Mutating a nanobody against a DUF1573 domain protein

The target is a DUF1573 domain-containing protein from Flavobacteriales.

Here is the target sequence: MQEGAAEITFSKHEHDFGTIPEGEKAETVFEFKNTGKSALIITNAKATCGCTVPEWPKEPIAPGESGKISVIFNSKGRPGKNSKTVTLTTNTAKGKESVVIKANVTPKVKPS

And here is the starting nanobody, numbered sequentially along the chain: EVQLVESGGGLVQPGGSLRLSCAASGGTYEILVMGWFRQAPGKEREFVAAIILSSGKAAYADSVKGRFTISADNSKNTAYLQMNSLKPEDTAVYYCAKFSPGPLYDWGQGTLVTVSS

In silico complex, binder last:
């Protein structure tokens, strides 16, 4: 019998921190729901340089239940426009699920 | 190819207990998660419980929380479902499933649990 995979549905797929001064650590939370018919499993969470994923659910997430992915962007050394991808390794049909953060980082003063 | 064999089903009175077992055999592939689903007559198959074998972390459907406990023996690739305080609405064929890397499930043949006076 073919059953549907787990499905992950994020309330937002992208977060824009707007303009932030260099040196700030900006944090956002991506909330999601398991909209599939089987347990959602996240086996890994990885982000491009400058981001960390300090918290993501390590337990299975039952159908209909919700979870959160915390993402911190460290703007030190990253002036200008930033677009960073957070990739979850999952048991969904695609096997990988992603969200994006964006920021425009203004260098902290002092020009020479 | 991994094969899943359920056992432990049977007839029990309301308030009783049963322990189901699911042994995975026949493959060399890593099994990440094992779980249980159930299907009552005329209903869709529904999630019951799942456990991550490496960590022991588990999740349950709301309808069974506090009554059912999933556990695993990593050395045997075996999952267990301890079902306490059974109710007539728990009557169903219980299917073991395993989740490997990727979205695909393998299913066992099912074991019947009947809760009746």
């Amino acid at each position: 019998m073919q059953e549907g995979a787990a499905e992950i549905t994020f309330s937002k797929h992208e977060h824009d921190f707007g303009t932030i001064p260099e040196g700030e650590k900006a944090e956002t939370v991506f909330e999601f729901k398991n909209t599939g018919k089987s347990a959602l499993i996240i086996t890994n969470a990885k982000a491009t340089c400058g981001c960390t994923v300090p918290e993501w659910p390590k337990e299975p997430i039952a159908p209909g239940e919700s979870g959160k992915i915390s993402v911190i962007f460290n703007s030190k050394g990253r002036p200008g426009k930033n677009s960073k991808t957070v990739t979850l390794t999952t048991n969904t049909a695609k096997g990988k699920e992603s969200v994006v953060i964006k920021a425009n980082v203004t260098p902290k003063v002092k020009p020479s | 190819e991994v094969q899943l064999v359920e056992s432990g089903g049977g007839l029990v009175q309301p308030g009783g207990s049963l322990r189901l077992s699911c042994a995975a055999s026949g493959g060399t592939y890593e099994i990440l998660v094992m779980g249980w689903f159930r299907q009552a007559p005329g209903k869709e198959r529904e999630f019951v419980a799942a456990i991550i074998l490496s960590s022991g972390k588990a999740a349950y459907a709301d309808s069974v929380k506090g009554r059912f406990t999933i556990s695993a023996d990593n050395s045997k690739n075996t999952a267990y479902l301890q079902m306490n305080s059974l109710k007539p609405e728990d009557t169903a064929v219980y299917y073991c499933a395993k989740f490997s890397p990727g979205p695909l499930y393998d299913w066992g043949q099912g074991t019947l649990v009947t809760v009746s006076s």

All the structures are computer models, and the effects on binding are predicted from them rather than measured.

We begin with two mutations in the binder's CDR2, Ile52→Gln and Lys57→Leu. Ile52 rests against target Ile41, Glu59 and Pro60, while Lys57 lies along target Lys58 and Glu59. This design outperforms the start in silico and becomes the incumbent, the one we build on. Gln52 only grazes the target, and Leu57 keeps the lysine's partners. The benefit may be indirect, since binder Phe99 gains a backbone hydrogen bond to target Asn91, and binder Ser100 reaches target Ile41.

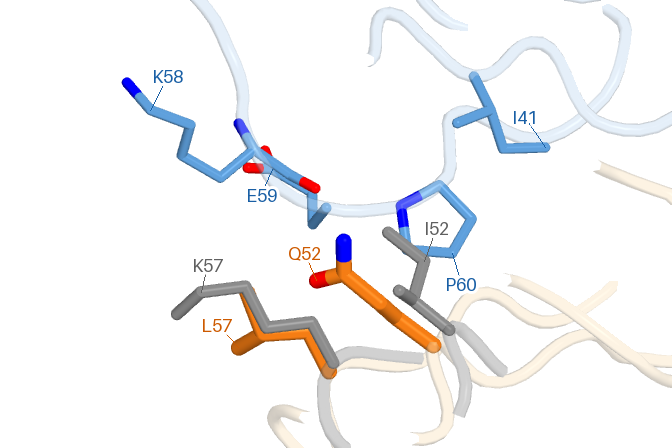
Ile52→Gln and Lys57→Leu, with old side chains in gray, new ones in orange, and target Ile41, Lys58, Glu59 and Pro60 in blue. Dashes in these pictures mark polar contacts in a single prediction; some don't hold up in repeat predictions, and the text doesn't count them.

Next is Phe99→Gln in CDR3. Besides its backbone bond, the phenylalanine contacts target Ser38 and Ala39. The mutation is predicted to be tolerated, with no real gain, so the incumbent stays. Gln99 lies against target Asn91 and hydrogen-bonds to it, which may compensate for losing the ring.

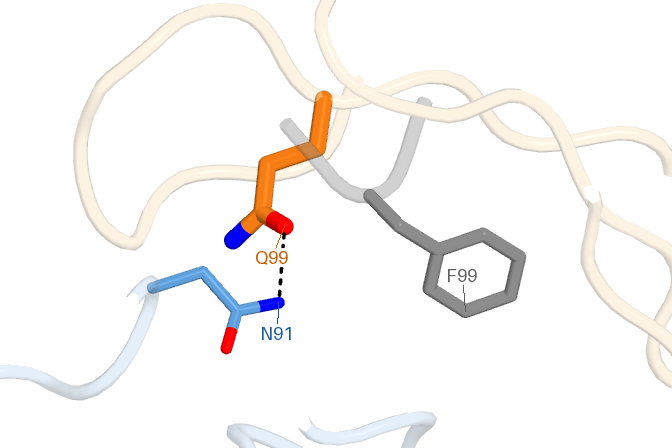
Phe99→Gln beside target Asn91, with the old binder laid onto the new pose.

Now we combine Val33→Ile, Leu57→Lys and Phe99→Tyr. On the target, the valine touches Ile41, the leucine Lys58 and Glu59, and the phenylalanine Ser38, Ala39 and Asn91. Predicted binding is far weaker. Ile33 and Lys57 keep target Ile41 and Glu59 respectively, while Tyr99 sits against target Ile41 and Asn91 without the backbone bond. That rearrangement may be costly, but we cannot blame any one mutation.

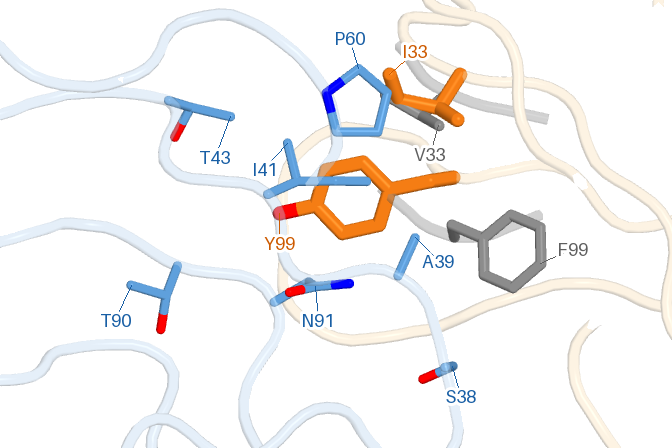
Phe99→Tyr and Val33→Ile among target residues including Ser38, Ala39, Ile41 and Asn91.

Take Gln52→Pro, Ser100→Pro and Gly102→Arg together. Ser100 contacts target Ile41, whereas Gln52 only brushes target Lys58 and Pro60, and Gly102 target Asn91. The predicted effect is strongly negative, and the binder can no longer be placed reliably. Adding prolines and removing a glycine all restrict the backbone, so the loops may be unable to take their binding shape.

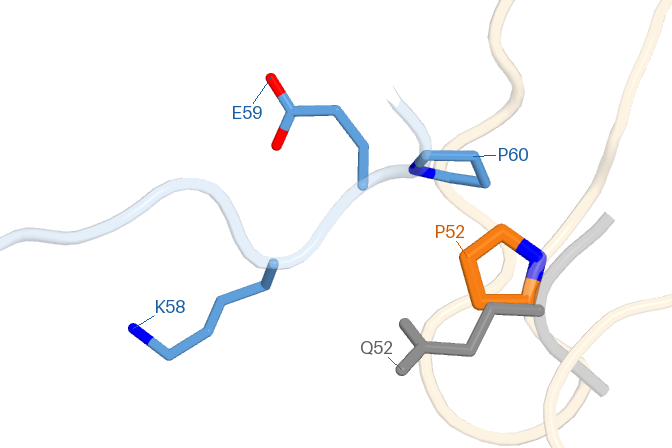
Gln52→Pro near target Lys58, Glu59 and Pro60.

The next design carries Ala59→Lys, Gly102→Glu and Pro103→Ile. Ala59 nestles against target Pro60 and Ala62, Gly102 skims target Asn91, and Pro103 leans on target Ala93. It underperforms badly in silico, leaving no trustworthy model of the complex. One possibility is that a long, charged lysine fits poorly where alanine's methyl group meets a nonpolar surface.

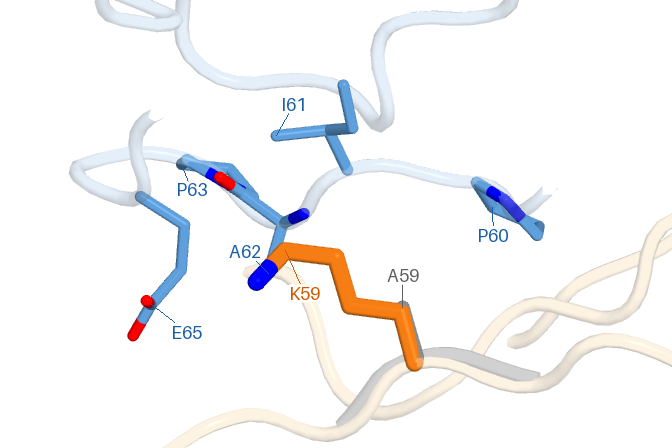
Ala59→Lys laid onto the earlier pose, near target Pro60, Ile61, Ala62, Pro63 and Glu65.

Consider Ile51→Gln, Ala59→Phe and Ser100→Gly. The isoleucine has a glancing contact with target Pro60, the alanine meets target Pro60 and Ala62, and the serine meets target Ile41. This set is expected to hurt greatly, and the binding arrangement becomes uncertain. Crowding at binder position 59 could contribute, as could a polar residue at 51, which usually faces a nanobody's core.

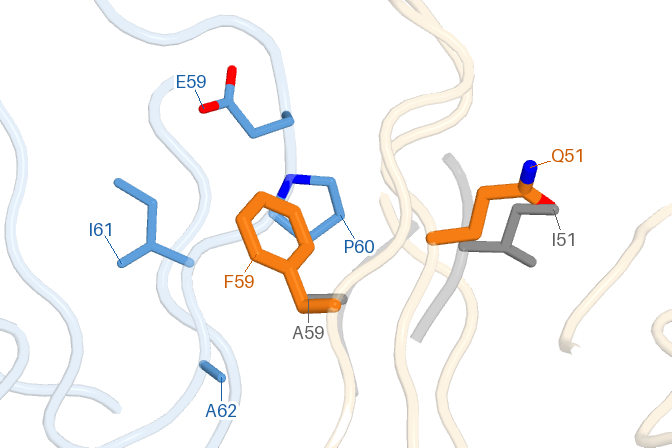
Ala59→Phe and Ile51→Gln laid onto the earlier pose, with target Glu59, Pro60, Ile61 and Ala62.

What about Gly102→Leu alone? The glycine is just within reach of target Asn91. Predicted binding is essentially unchanged, and we keep the incumbent. Leu102 makes fuller contact with that asparagine, so there seems to be room in this version of the loop, though a greasy side chain may gain little from a polar partner.

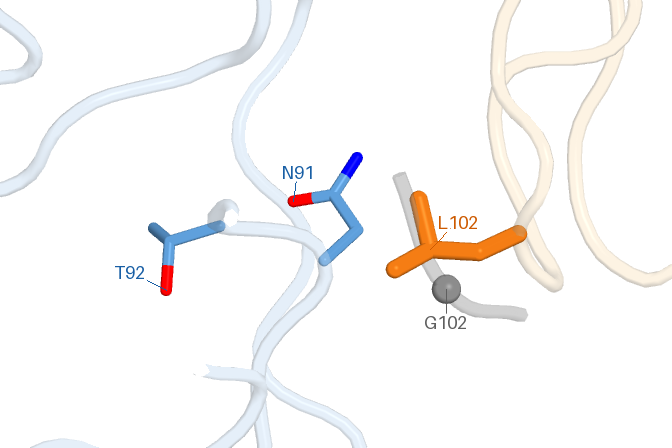
Gly102→Leu next to target Asn91 and Thr92.

Then come Ile51→Ser, Leu57→Val and Phe99→Val. Ile51 grazes target Pro60, Leu57 lies along target Lys58 and Glu59, and Phe99 engages target Ser38, Ala39 and Asn91. The combination is predicted to be very damaging, with no dependable placement on the target. Every mutation shrinks a side chain, perhaps removing support both at the interface and within the binder.

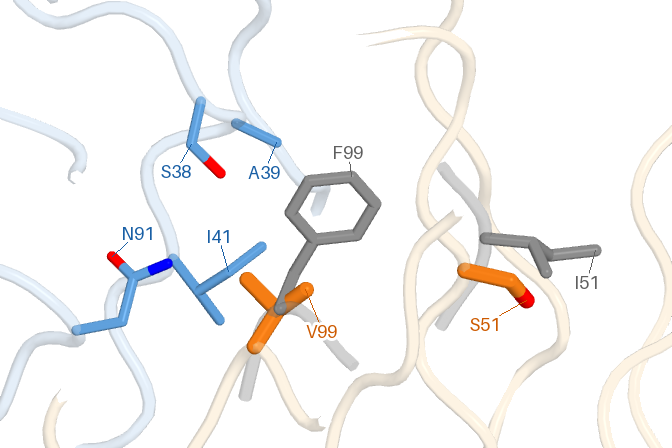
Phe99→Val and Ile51→Ser, with target Ser38, Ala39, Ile41 and Asn91.

Another design pairs Phe99→Val with Ala58→Lys. Phe99 has the partners we just saw, and Ala58 lightly touches target Pro60. Predicted binding is much weaker, and the model is too uncertain to read contacts from. Suspicion falls on the shared valine, which is short and branches close to the backbone, although it is never tested alone.

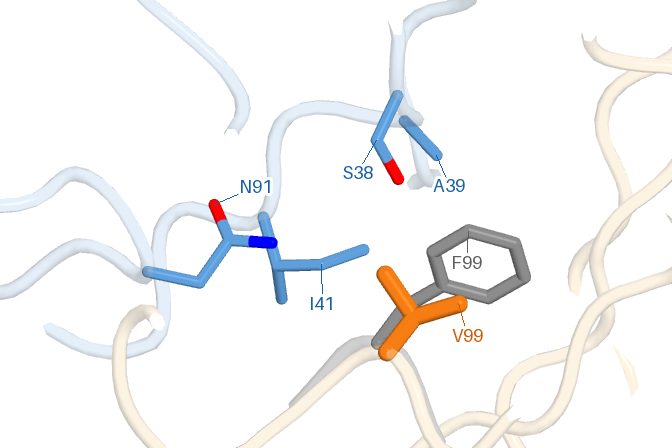
Phe99→Val facing target Ser38, Ala39, Ile41 and Asn91.

We turn to Leu57→Phe, where the leucine lies against target Lys58 and Glu59. The predicted effect is sharply negative, and no convincing bound arrangement emerges. Since both lysine and leucine can be accommodated here, a broad, rigid ring may be the wrong shape for this charged stretch of the target.

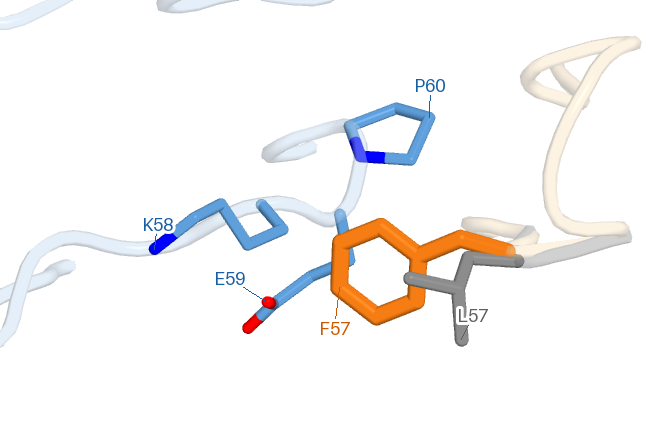
Leu57→Phe laid onto the earlier pose, beside target Lys58, Glu59 and Pro60.

In CDR3, Leu104→Tyr replaces a residue that only skims target Gln2 and Glu3. This design underperforms in silico. Tyr104 finds no lasting partner, and its neighbors rearrange. Binder Tyr105 gains a hydrogen bond to target Ser38, but binder Phe99 moves onto target Ile41 and loses its bond to target Asn91. The cost probably comes through the rest of the loop.

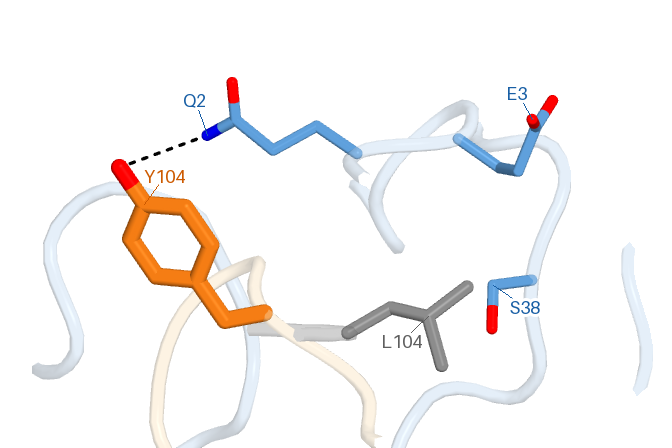
Leu104→Tyr with target Gln2, Glu3 and Ser38.

Over in CDR1 we have Val33→Tyr, where the valine touches only target Ile41. The mutation is predicted to be advantageous, and this design becomes the incumbent. Tyr33 keeps that contact, extends to target Thr43, Lys58 and Pro60, and hydrogen-bonds to the backbone of Lys58. The binder shifts, giving up a salt bridge between its Glu44 and target Lys37, but also moving its Asp62 away from the like charge of target Glu65. The likely advantage is a ring that covers nonpolar surface while its hydroxyl finds a polar partner.

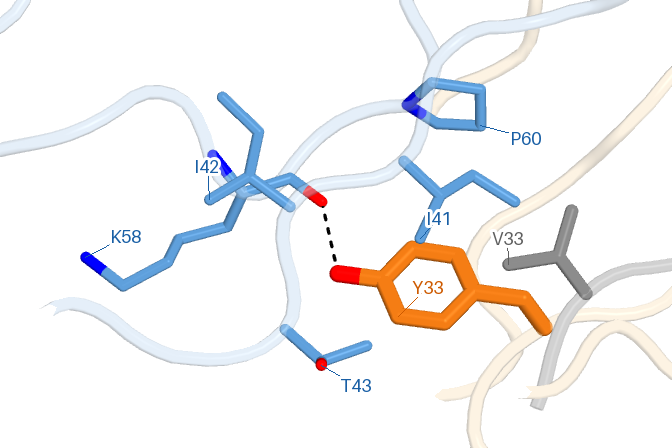
Val33→Tyr with target Ile41, Ile42, Thr43, Lys58 and Pro60.

From there we try Tyr33→Leu, Pro101→Arg and Tyr105→Phe. Tyr33 holds the patch just described, Pro101 rests on target Thr89, and Tyr105 hydrogen-bonds to target Asn91. These mutations are expected to hurt severely. Leu33 retains only target Ile41 and Pro60, Arg101 has no stable contact, and Phe105 meets target Gln2 instead. Losing the tyrosines' hydrogen bonds is a plausible cause, though the proline may matter too.

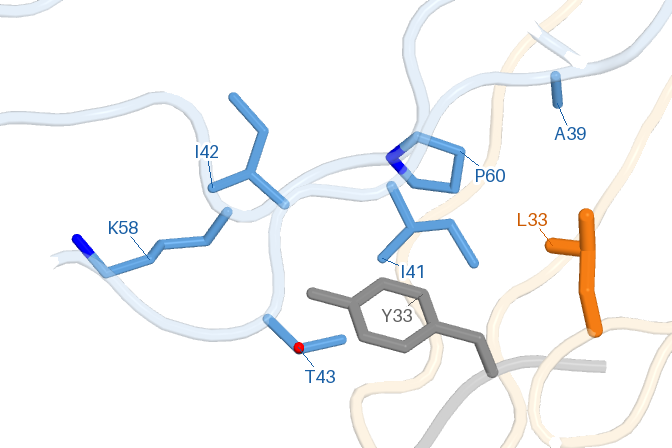
Tyr33→Leu among target residues including Ile41, Thr43, Lys58 and Pro60.

Next are Tyr29→Phe and Leu104→Asn, at positions with no consistent target contact in the incumbent. The predicted effect is neutral, and neither is carried forward. Phe29 stays out of contact and Asn104 merely brushes target Gln2, which probably explains why so little changes.

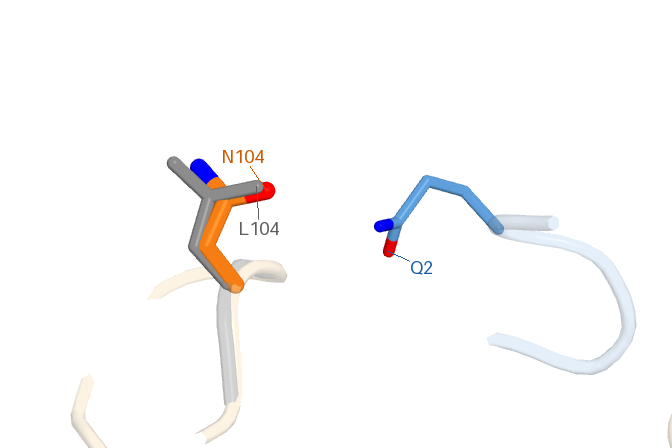
Leu104→Asn near target Gln2.

With Phe99→Arg, we replace a ring that now lies against target Ile41. Predicted binding is far weaker, and the complex cannot be modelled with confidence. Glutamine was tolerated here in an earlier incumbent, so polarity alone is an unlikely explanation. Arginine's length and charge may be hard to accommodate beside the target's isoleucine.

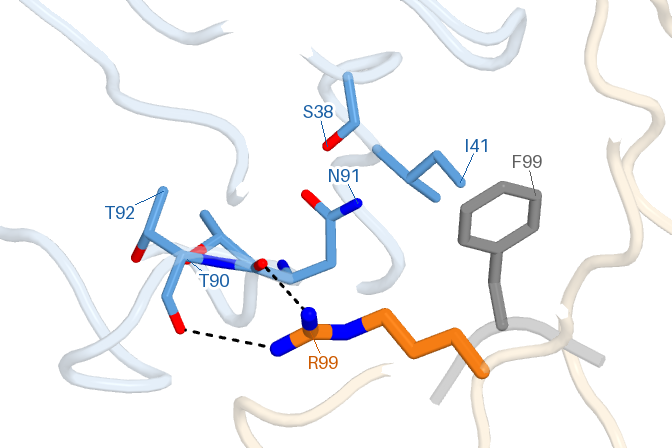
Phe99→Arg with target Ser38, Ile41, Thr90, Asn91 and Thr92.

Now take Leu53→Val, Leu57→Lys and Pro103→Gly. Leu53 has no regular partner, Leu57 touches target Glu59, and Pro103 contacts target Gln2 and Ala93. The predicted effect is positive, and all three pass into the new incumbent. Val53 remains out of contact, Lys57 keeps target Glu59, and Gly103 only skims the surface. But the backbone of binder Gly102 now hydrogen-bonds to target Gln2 and Thr92, and binder Arg45 forms a salt bridge with target Glu3. Glycine's flexibility may let the loop settle closer, though its contribution is not isolated.

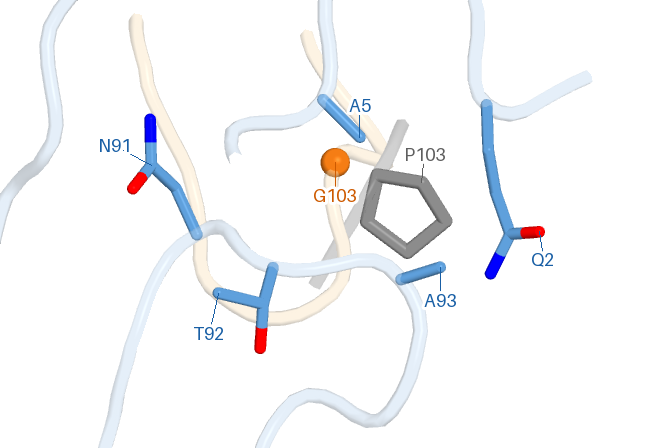
Pro103→Gly with target Gln2, Ala5, Asn91, Thr92 and Ala93.

The following design has Lys57→Leu and Tyr105→Phe. Lys57 touches target Glu59, while Tyr105 lies against target Gly4 and Asn91, hydrogen-bonding to the glycine's backbone and to the asparagine. It underperforms in silico by a wide margin. Leu57 adds contact with target Lys58, but Phe105, lacking a hydroxyl, moves to target Ser38, and binder Tyr33 loses its hydrogen bond. Because leucine served at 57 in earlier incumbents, the missing hydroxyl is the likelier cause.

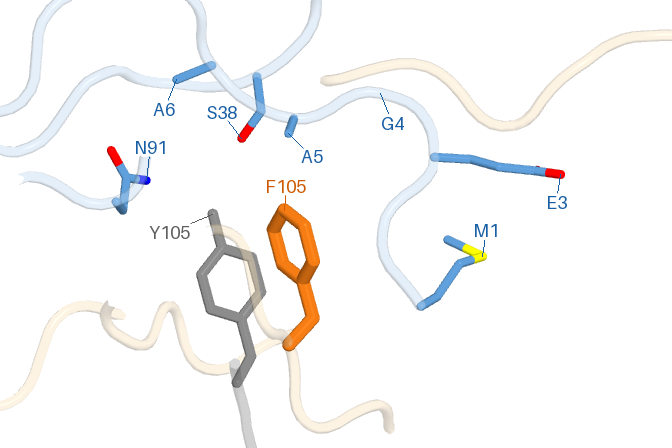
Tyr105→Phe among target residues including Gly4, Ser38 and Asn91.

Consider now Tyr33→Asp, Phe99→Trp and Gly103→Glu. Both rings contact target Ile41, with Tyr33 also reaching target Thr43, Lys58 and Pro60, and Gly103 brushes the target's N-terminus, Asn91 and Thr92. The set is predicted to be highly damaging, and no reliable complex results. Charge against a nonpolar patch, a larger ring and a less flexible loop could each play a part.

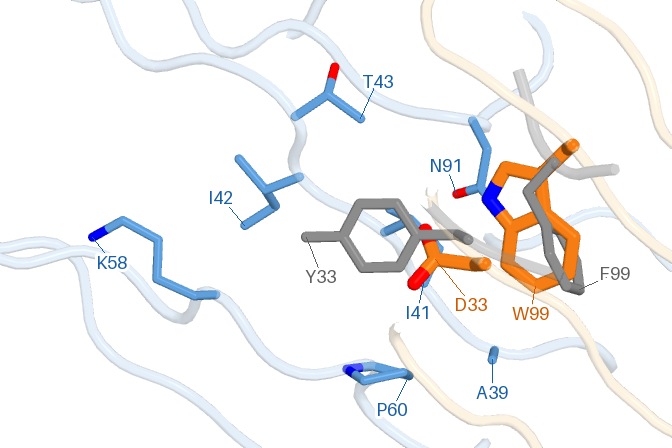
Tyr33→Asp and Phe99→Trp among target residues including Ile41, Thr43, Pro60 and Asn91.

Gly102→Thr alters a residue whose backbone now hydrogen-bonds to target Gln2, Thr90 and Thr92. Predicted binding is weaker. Thr102 loses those bonds, while binder Pro101 and Tyr105 no longer press against target Thr89 and Asn91. Leucine was tolerated here before the bonds formed, so the preference for glycine may belong to this closer fit of the loop.

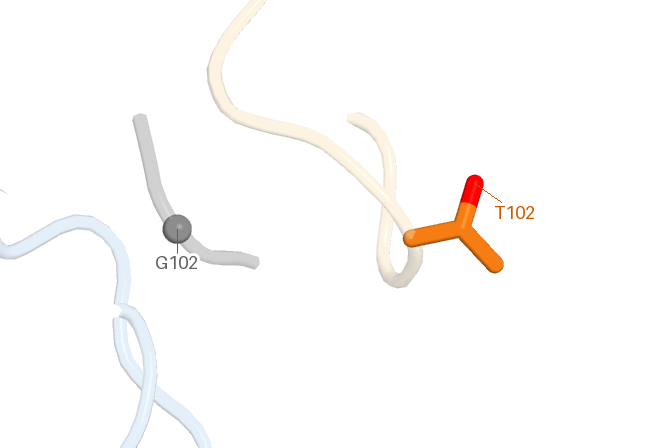
Gly102→Thr, with the old binder laid onto the new pose and no target residue near enough to draw.

The best design overall is therefore the incumbent carrying Val33→Tyr, Ile52→Gln, Leu53→Val and Pro103→Gly, with position 57 back at its original lysine. Its predicted binding is far stronger than the start's, and its interface is modelled with confidence.

Here is its sequence: EVQLVESGGGLVQPGGSLRLSCAASGGTYEILYMGWFRQAPGKEREFVAAIQVSSGKAAYADSVKGRFTISADNSKNTAYLQMNSLKPEDTAVYYCAKFSPGGLYDWGQGTLVTVSS

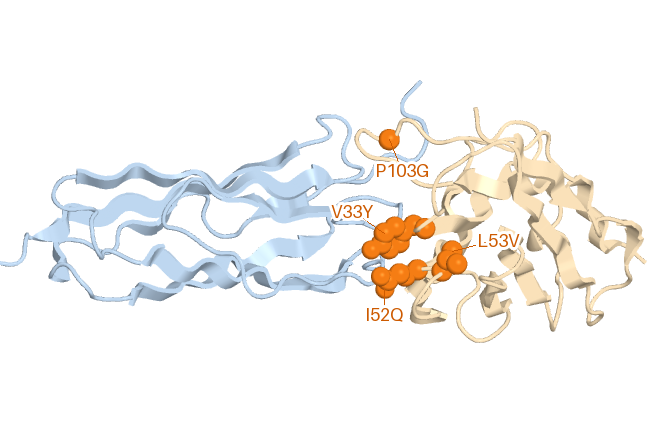
The final complex, with the target in pale blue, the binder in pale orange, and side chains that differ from the start as orange spheres.

So what does this target want from a binder? The predictions favor covering target Ile41 and Pro60, with a tyrosine at binder position 33 that also bonds to the backbone of target Lys58. Around it, binder Phe99 meets that isoleucine, and small alanines at 50 and 59 meet the proline. Binder Gln52 and Lys57 lie along target Lys58 and Glu59.

In CDR3, they favor Pro101 against target Thr89, glycines at 102 and 103 that appear to let the backbone pair with target Thr90 and Thr92, and a tyrosine at 105 bonding to target Gly4 and Asn91. The framework contributes too, with Phe37 and Phe47 around target Ser38 and Arg45 paired with target Glu3.

They argue against phenylalanine at binder position 57, arginine at 99, tyrosine at 104, and threonine at 102 once the loop lies close. With less certainty, because those mutations came in groups, they also discourage bulk at 59, added prolines in the loops, and giving up the tyrosine at either 33 or 105.